Redesigning a minibinder against a TNase-like domain protein

The target is a TNase-like domain-containing protein from Betaproteobacteria, and the sequence used here may be just one domain of it. The site centres on a loop and the helix that follows it, which together present both hydrophobic and charged side chains.

Target sequence: MKHSFRKAVTLYATLLFAFGLAAPGLAQQRAATGPVTGVSDGDTFYMVIDGERVRLRLAQIDAPEKAQPFGRRAEQSLRDLIGKRKVTVTWAQADQYGRPVVQVEADGLNINAEQVRRGFAWAWPRYVTDPRLFDLQAEARAERRGLWADPNPVEPWVWRQVQKNRPR

The starting binder has 76 residues and meets the site with two helices: SIRREIRRVKRRIRFLVRYMQQVRARIQAKQDEYERKGGKTDKDREIAAYLKRLEDAIEAELLIALDELAKLKAAL

Backbone model:
């Protein structure tokens, strides 16, 4: 049974490649290095790319919204990590608002992971591609870091849904 | 042992993450196709609904596994 399963998985990947189909996650990466010019919240910031100021979204993570508990602290954490610095960003896609969805590195530090490790962002289950982010989240939760000091924290994607449905 | 269960749950999480990546890549490929051809057929809508249900099911399984991981780590 296990041998047959592994052969089937291997054959599937081989057939995709043989027919010129890219395996999921092999999309072309773009990269840029440039100065950070502003931080909007705990997962959104601005930098200069090719002479233009671009709004960027941190990949795989979701920070508390500005109006949400820990929202301002999450913003400050990102500002402390990348504010007034040059960063290197990599991405393959933009979101529905046209923001590049980026992995961020500053001085050898993985900034997306650091926001999770500090307890100022969630690893976003729908979008996570590096499962180590869940280990970092579990660590932050066990140590009651940042947003995990709250015994009943609300996921930002749930918070946004509740706010959209709030009566006027 | 608790550590053995943590390793089992971490393996399931890695599998679910990879499976989600595959499903989301297919969703994106279909969205690109719709934009290129200028619309959706009824068949396309059925496929999109199926992929959305699959995405939601994987997310639900992932949330269950993450809750289990948190409980196991708290017991260490």
């Amino acid at each position: 049974m296990k041998h047959s399963f592994r052969k089937a998985v291997t054959l599937y990947a081989t057939l995709l490649f043989a027919f010129g189909l890219a395996a999921p996650g092999l999309a072309q990466q773009r990269a840029a290095t440039g100065p950070v010019t502003g931080v909007s919240d705990g997962d959104t910031f601005y930098m200069v790319i090719d002479g233009e100021r671009v709004r960027l979204r941190l990949a795989q993570i979701d920070a508390p919204e500005k109006a949400q508990p820990f929202g301002r602290r999450a913003e400050q954490s990102l500002r402390d990590l990348i504010g007034k610095r040059k960063v290197t960003v990599t991405w393959a896609q933009a979101d529905q608002y046209g923001r590049p969805v980026v992995q961020v590195e500053a001085d050898g530090l993985n900034i997306n992971a650091e926001q999770v490790r500090r307890g100022f962002a969630w690893a976003w289950p729908r979008y996570v591609t590096d499962p180590r982010l869940f280990d970092l989240q579990a660590e932050a939760r066990a140590e009651r870091r940042g947003l995990w000091a709250d015994p009943n924290p609300v996921e930002p994607w749930v918070w946004r849904q509740v706010q959209k449905n709030r009566p006027r | 042992s608790i550590r053995r269960e943590i390793r089992r749950v971490k393996r399931r999480i890695r599998f679910l993450v990879r499976y989600m990546q595959q499903v989301r890549a297919r969703i994106q490929a279909k969205q690109d196709e719709y934009e290129r051809k200028g619309g959706k057929t009824d068949k396309d809508r059925e496929i999109a609904a199926y992929l959305k249900r699959l995405e939601d099911a994987i997310e639900a399984e992932l949330l269950i596994a993450l809750d289990e991981l948190a409980k196991l780590k708290a017991a260490l």

All structures and binding changes here come from computer prediction, and none has been measured at the bench. Each variant is compared with the parent, the leading design at that point, and its substitutions are carried forward only if it becomes the new parent.

1. What happens with V to G at position 17 and E to Q at position 59? The pair is predicted to diminish binding greatly, and no reliable complex emerges. In the parent, binder V17 nestles among target V128, T129, P131 and F134, while binder E59 forms a salt bridge with target R126. Glycine removes the hydrophobic side chain and tends to loosen a helix, and glutamine removes the charge. Either could contribute.

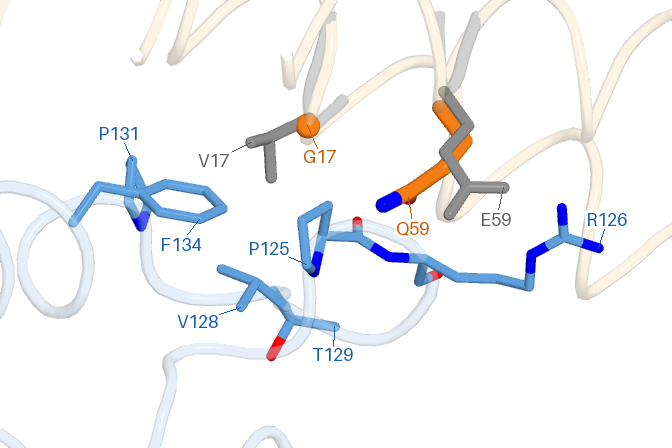
V to G at position 17 and E to Q at position 59, overlaid on the parent's pose near target R126, V128, P131 and F134, with old side chains gray, new ones orange and target residues blue. These views use one predicted model apiece and draw its polar contacts as dashes; only those that persist from model to model count as bonds in the text.

2. How does the binder fare with Q to D at position 21 and K to D at position 52? Predicted binding is sharply diminished, leaving the binder's placement uncertain. Binder Q21 rests against target T129, and binder K52 lies near the like-charged target R126. Removing that repulsion looks helpful on paper, but aspartate is short and a poor helix former, which may matter at either position.

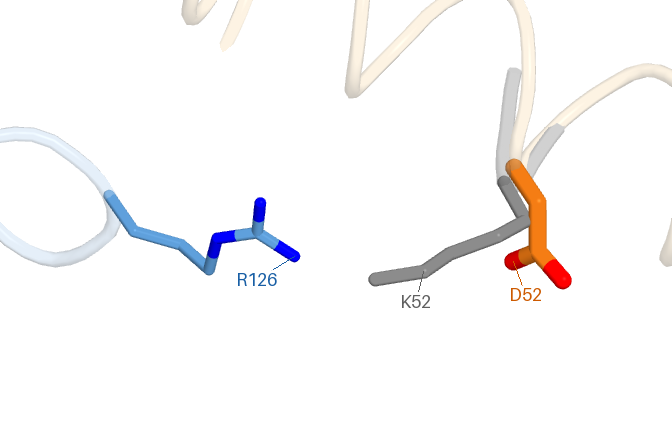
K to D at position 52, overlaid on the parent's pose beside target R126.

3. What does V to E at position 17 do alone? It is predicted to diminish binding severely, with no dependable docking. A carboxylate replaces the valine that fits among target V128, T129, P131 and F134. Burying a charge in this mostly nonpolar patch is probably costly, and the result agrees with variant 1 in suggesting that the position needs a hydrophobic side chain.

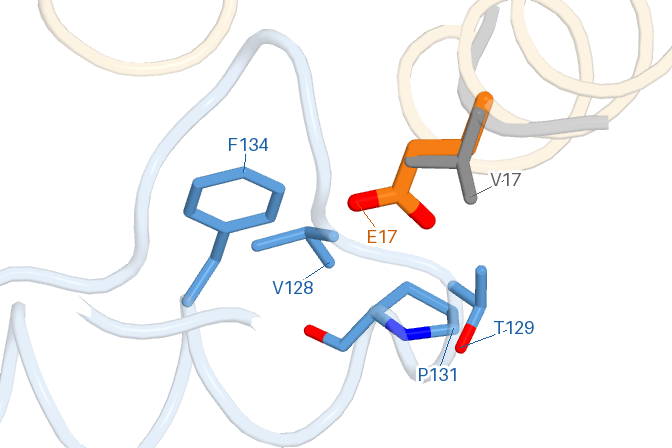
V to E at position 17, overlaid on the parent's pose among target V128, T129, P131 and F134.

4. What follows from Q to T at position 22 with E to D at position 55? Together they are predicted to diminish binding greatly, and the complex becomes too uncertain to interpret. Binder Q22 has no persistent partner, whereas binder E55 lies along target R126 and pairs with its charge. The shorter aspartate may not reach as well, and both new residues suit a helix less than the old ones.

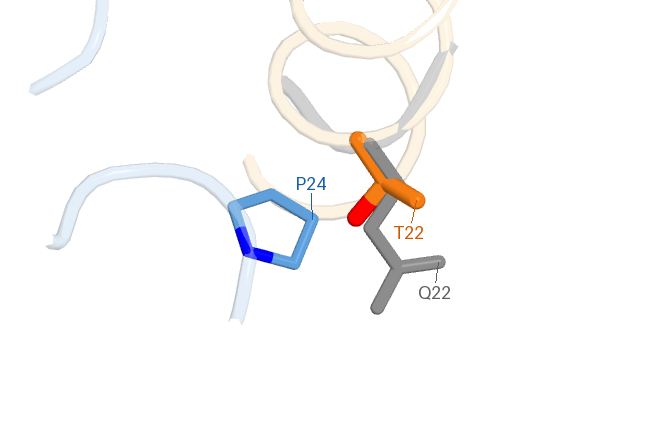
Q to T at position 22, overlaid on the parent's pose near target P24.

5. What about D to E at position 56 and L to A at position 63? Modelled binding is much diminished, and the binder finds no convincing position. Binder D56 makes another salt bridge to target R126, and binder L63 covers target P125. Glutamate keeps the charge but changes its reach, while alanine gives up most of the nonpolar surface. The two effects cannot be separated here.

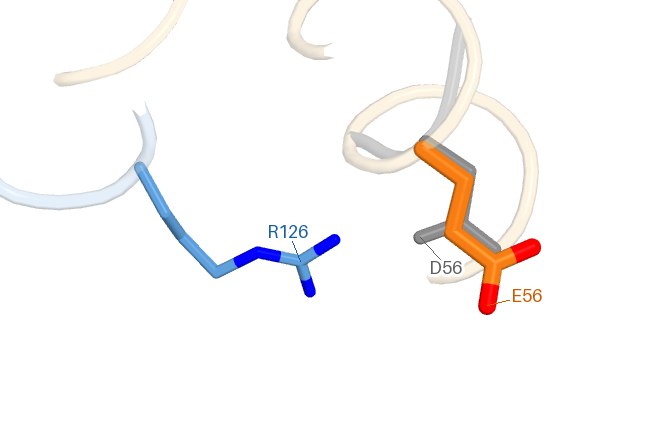
D to E at position 56, overlaid on the parent's pose beside target R126.

6. How does L to R at position 66 affect the complex? This substitution is predicted to diminish binding drastically, and no trustworthy arrangement remains. Binder L66 sits against the ring of target F134, as do I13 and V17 from the binder's other helix. A long, charged arginine likely disrupts this shared hydrophobic cluster.

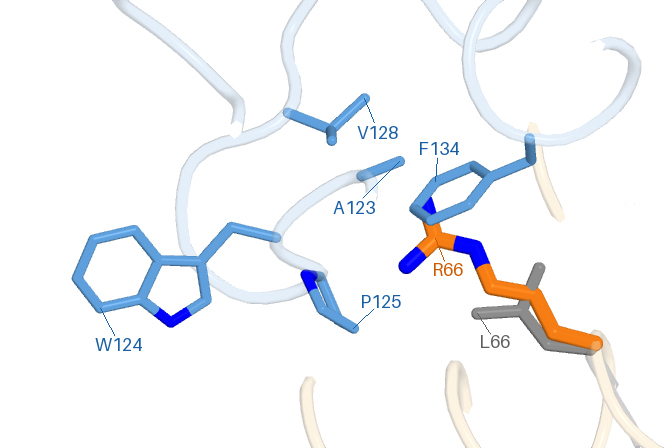
L to R at position 66, overlaid on the parent's pose near target W124, P125, V128 and F134.

7. What is the effect of A to Y at position 70? The substitution is predicted to boost binding. Both the old and the new binder residue touch target R141, but tyrosine offers a broad aromatic face, which plausibly suits the arginine's flat, charged end better than a methyl group does. The binder also shifts on the target, so the gain may not be wholly local. This variant becomes the parent.

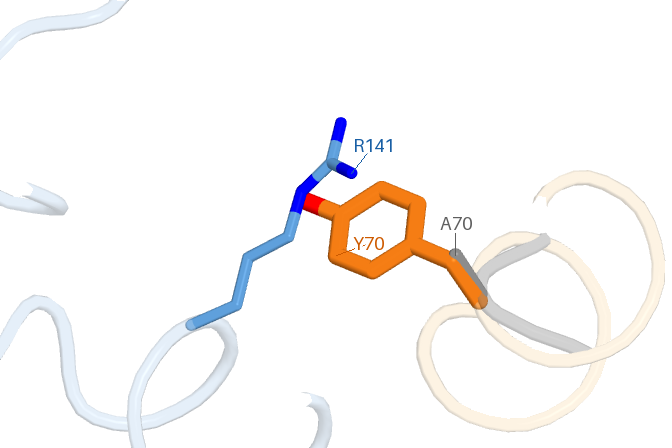
A to Y at position 70 beside target R141, with the old binder overlaid on the new pose.

8. What comes of K to E at position 10 with L to I at position 16? The prediction is greatly diminished binding, without a credible docked structure. Binder K10 forms a salt bridge with target D135, so glutamate would turn an attraction into a repulsion. That is a plausible cause, but binder L16 touches F5 in the target's N-terminal helix, and isoleucine's different branching could disturb that fit too.

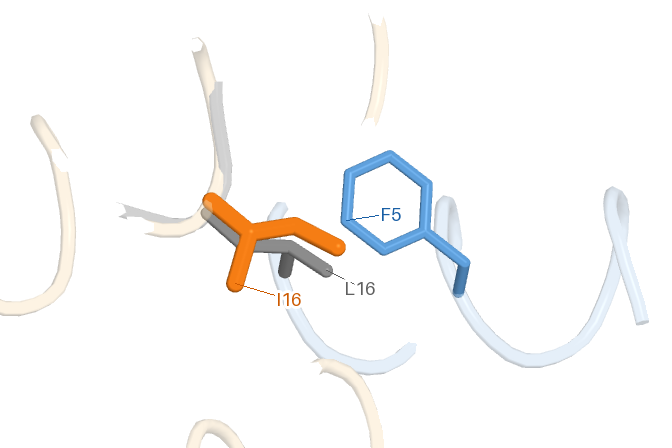
L to I at position 16, overlaid on the parent's pose beside target F5.

9. What happens with I to L at position 47? Binding is predicted to be strongly diminished, and the binder cannot be placed reliably. Binder I47, in the second helix, has no lasting contact with the target, and leucine has the same size and similar chemistry. The contacts do not explain this result.

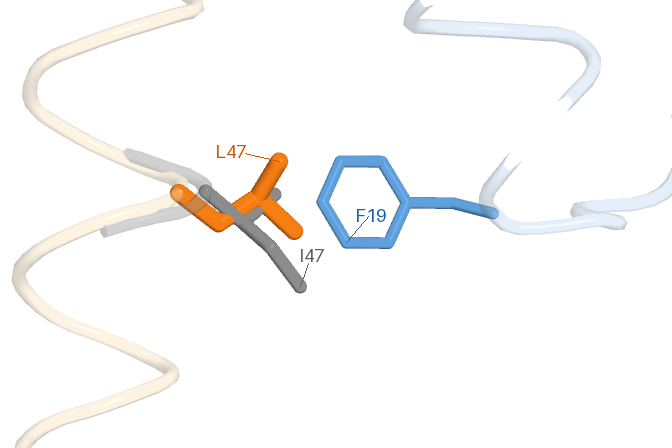
I to L at position 47, overlaid on the parent's pose near target F19.

10. How do I to M at position 64 and Y to L at position 70 work together? They are predicted to diminish binding greatly, yielding no well-defined complex. Binder I64 has no regular target partner, but binder Y70 lies against target R141. Loss of the aromatic ring is the more obvious suspect, although this pair does not isolate it.

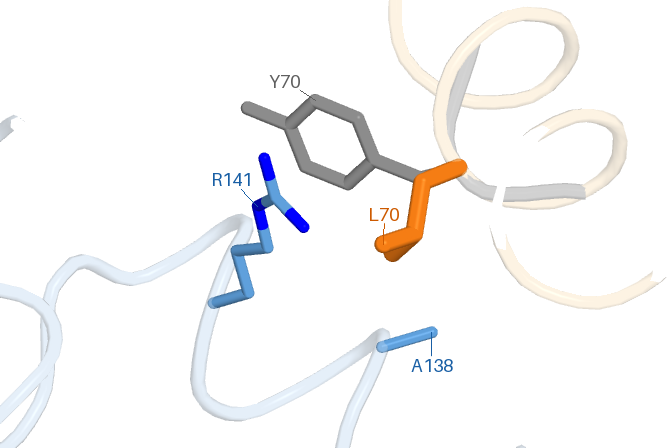
Y to L at position 70, overlaid on the parent's pose near target A138 and R141.

11. What results from F to V at position 15 with E to Q at position 59? The combination is predicted to diminish binding. Binder F15 touches target V9, and the smaller valine keeps no consistent contact. Binder Q59 stays against target R126, but with a hydrogen bond in place of the salt bridge. Binder L63 also leaves target P125. New contacts, including binder V17 with target F134, L69 with target A138 and R24 with the backbone of target R126, apparently do not compensate.

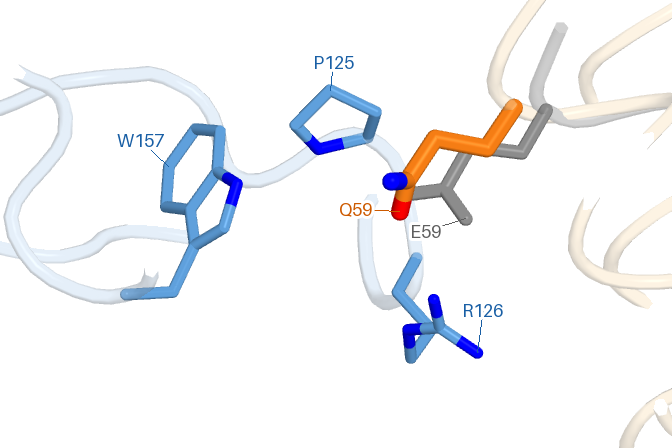
E to Q at position 59, with target P125, R126 and W157.

12. What about F to I at position 15 with Y to M at position 19? A boost in binding is predicted. Binder position 15 trades target V9 for target F5. Binder M19 keeps the tyrosine's contacts with target V9 and Y12, though not its hydrogen bond to the backbone of target A13. Binder V17, Q22 and Y50 gain contacts with target F134, Y12 and F19 respectively, while binder L63 loses target P125. Slimmer hydrophobic side chains may let the target's N-terminal helix settle better. Both substitutions pass into the new parent.

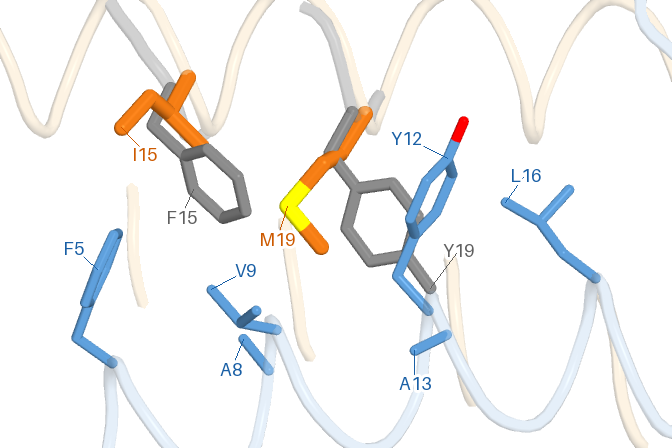
Y to M at position 19 and F to I at position 15, with target F5, V9, Y12 and A13.

13. How does the design respond to Q to M at position 21 and L to I at position 66? These substitutions are predicted to boost binding. Binder M21 keeps the contact with target T129 using a less polar side chain. Binder I66 reaches target P125 as well as F134, where leucine met only F134. Binder L63 regains target P125, and binder D67 forms a salt bridge with target R141. A closer hydrophobic fit seems likely, though neither substitution can take the credit alone. The variant is the next parent.

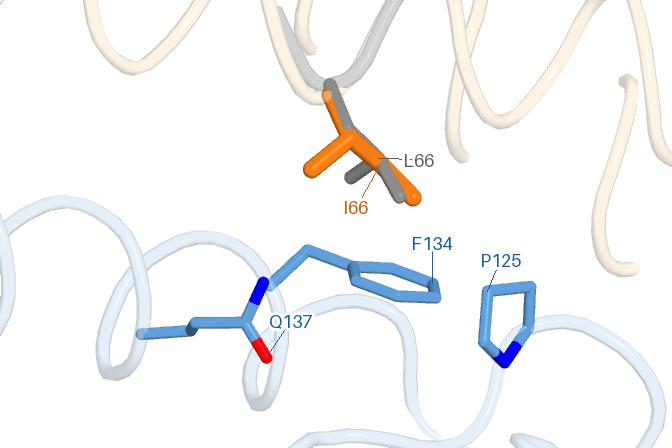
L to I at position 66, with target P125, F134 and Q137.

14. What do K to D at position 52 and L to Y at position 54 do? They leave predicted binding essentially unchanged, so the parent stays. Binder D52 ends the repulsion with target R126 but finds no stable partner, and binder Y54 only grazes target Y12, which leucine rested against. The binder shifts, and its K10 draws closer to target D135, while its M19, R26 and E61 lose target V9, L21 and F5 respectively. Gains and losses may cancel. D52 is tolerated here, which casts some suspicion on D21 in variant 2, although the parents differ.

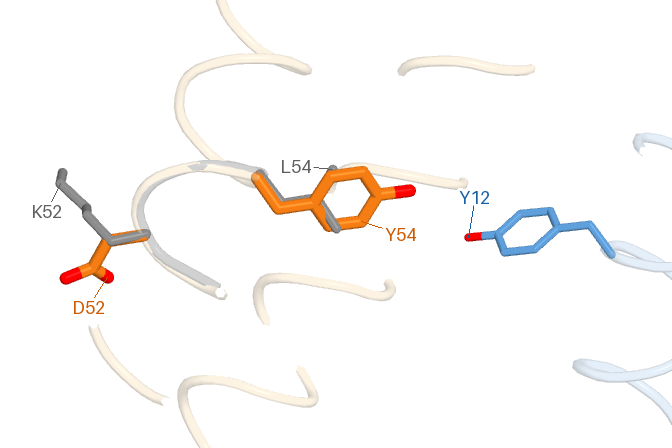
L to Y at position 54 and K to D at position 52, with target Y12 and the old binder overlaid on the new pose.

15. What is the outcome of I to Y at position 13? Predicted binding diminishes greatly. Binder Y13 keeps isoleucine's contact with target F134, adds target P131 and hydrogen-bonds to target D135, against which binder K10 now also lies. However, binder K73 loses its salt bridge to D135, and binder R24 loses its hydrogen bond to the backbone of target R126. The bulky ring may crowd the cluster and displace these more valuable interactions.

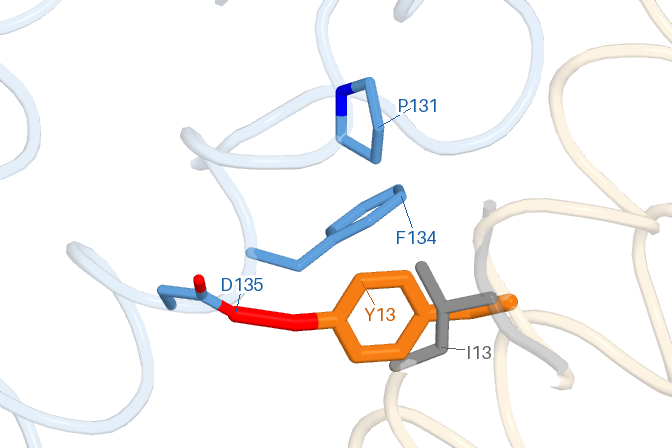
I to Y at position 13, with target P131, F134 and D135.

16. What follows from R to M at position 14 with Y to H at position 70? Diminished binding is the prediction. Binder M14 still touches target P131, and binder H70 still lies against target R141, adding a hydrogen bond. Binder K10 and I64 gain contact with target D135 and M1 respectively. Yet the salt bridge from binder D67 to target R141 disappears, as does binder R24's bond to the target backbone. The smaller ring may support R141 less well, though position 14 could share the cost.

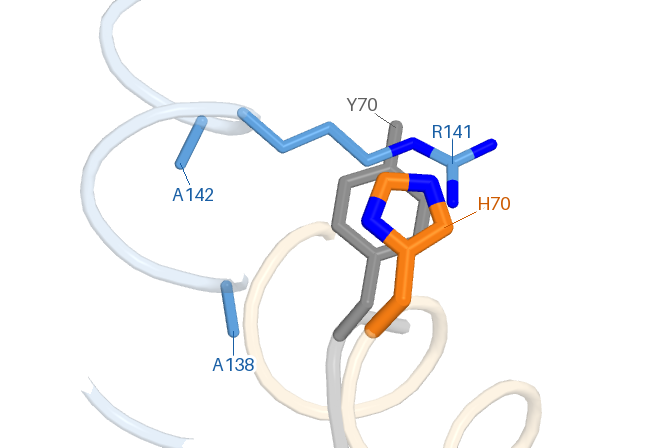
Y to H at position 70, with target A138, R141 and A142.

17. What does Y to L at position 70 do alone? It is predicted to diminish binding greatly. Unlike tyrosine, binder L70 holds no regular contact with the target. The binder shifts, its D67 loses the salt bridge to target R141, its V17 leaves target F134, and its R24 loses the backbone bond to target R126. Together with variants 7, 10 and 16, this suggests that a large aromatic ring helps anchor this end of the interface in a way that hydrophobic bulk alone does not.

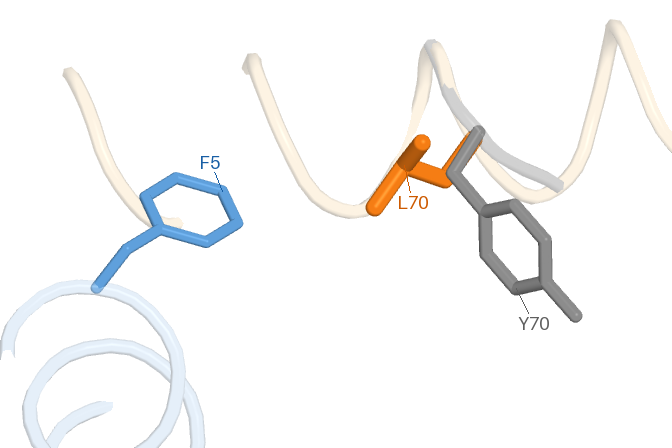
Y to L at position 70, with target F5 and the old binder overlaid on the new pose.

The best design overall is variant 13, which differs from the start by I15, M19, M21, I66 and Y70. Its interface is modelled with confidence, and its predicted binding is far stronger than that of the starting binder.

Final sequence: SIRREIRRVKRRIRILVRMMMQVRARIQAKQDEYERKGGKTDKDREIAAYLKRLEDAIEAELLIAIDELYKLKAAL

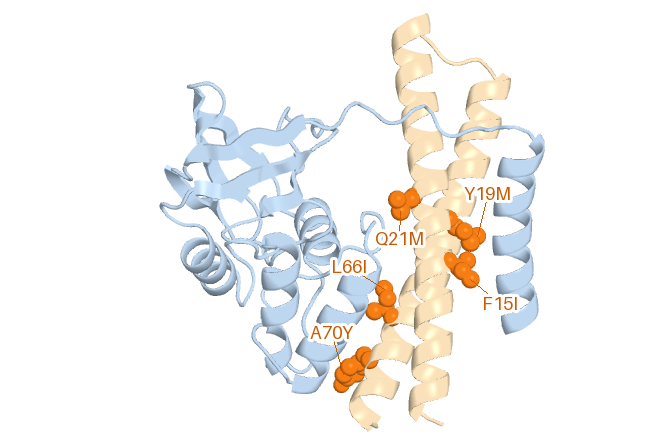
The whole final complex, with the target pale blue, the binder pale orange and the side chains that differ from the start as orange spheres.

Against this target, the predictions favor a compact hydrophobic centre. Binder I13, V17, L62, L63 and I66 cover the patch around target P125, V128, P131 and F134. They disfavor a charged residue at position 17 or 66 and a bulky tyrosine at position 13, even though that tyrosine adds contacts. At position 70 they favor tyrosine against target R141, with binder D67 supplying a salt bridge, over alanine or leucine and probably over histidine.

Around that centre, the favored design matches the target's charges. Binder E55, D56 and E59 surround target R126, binder R24 bonds to that residue's backbone, and binder K10 and K73 pair with target D135. Variants that shorten, lengthen, neutralize or reverse residues in this network all fare worse, although each carries a second substitution. Support for I15 and M19, on the side facing the target's N-terminal helix, and for M21 against target T129 likewise comes only from pairs. The predictions favor keeping these flexible or branched nonpolar side chains, retaining I47 despite its lack of a clear partner, and avoiding substitutions that gain a local contact at the expense of the salt bridges and backbone bond elsewhere.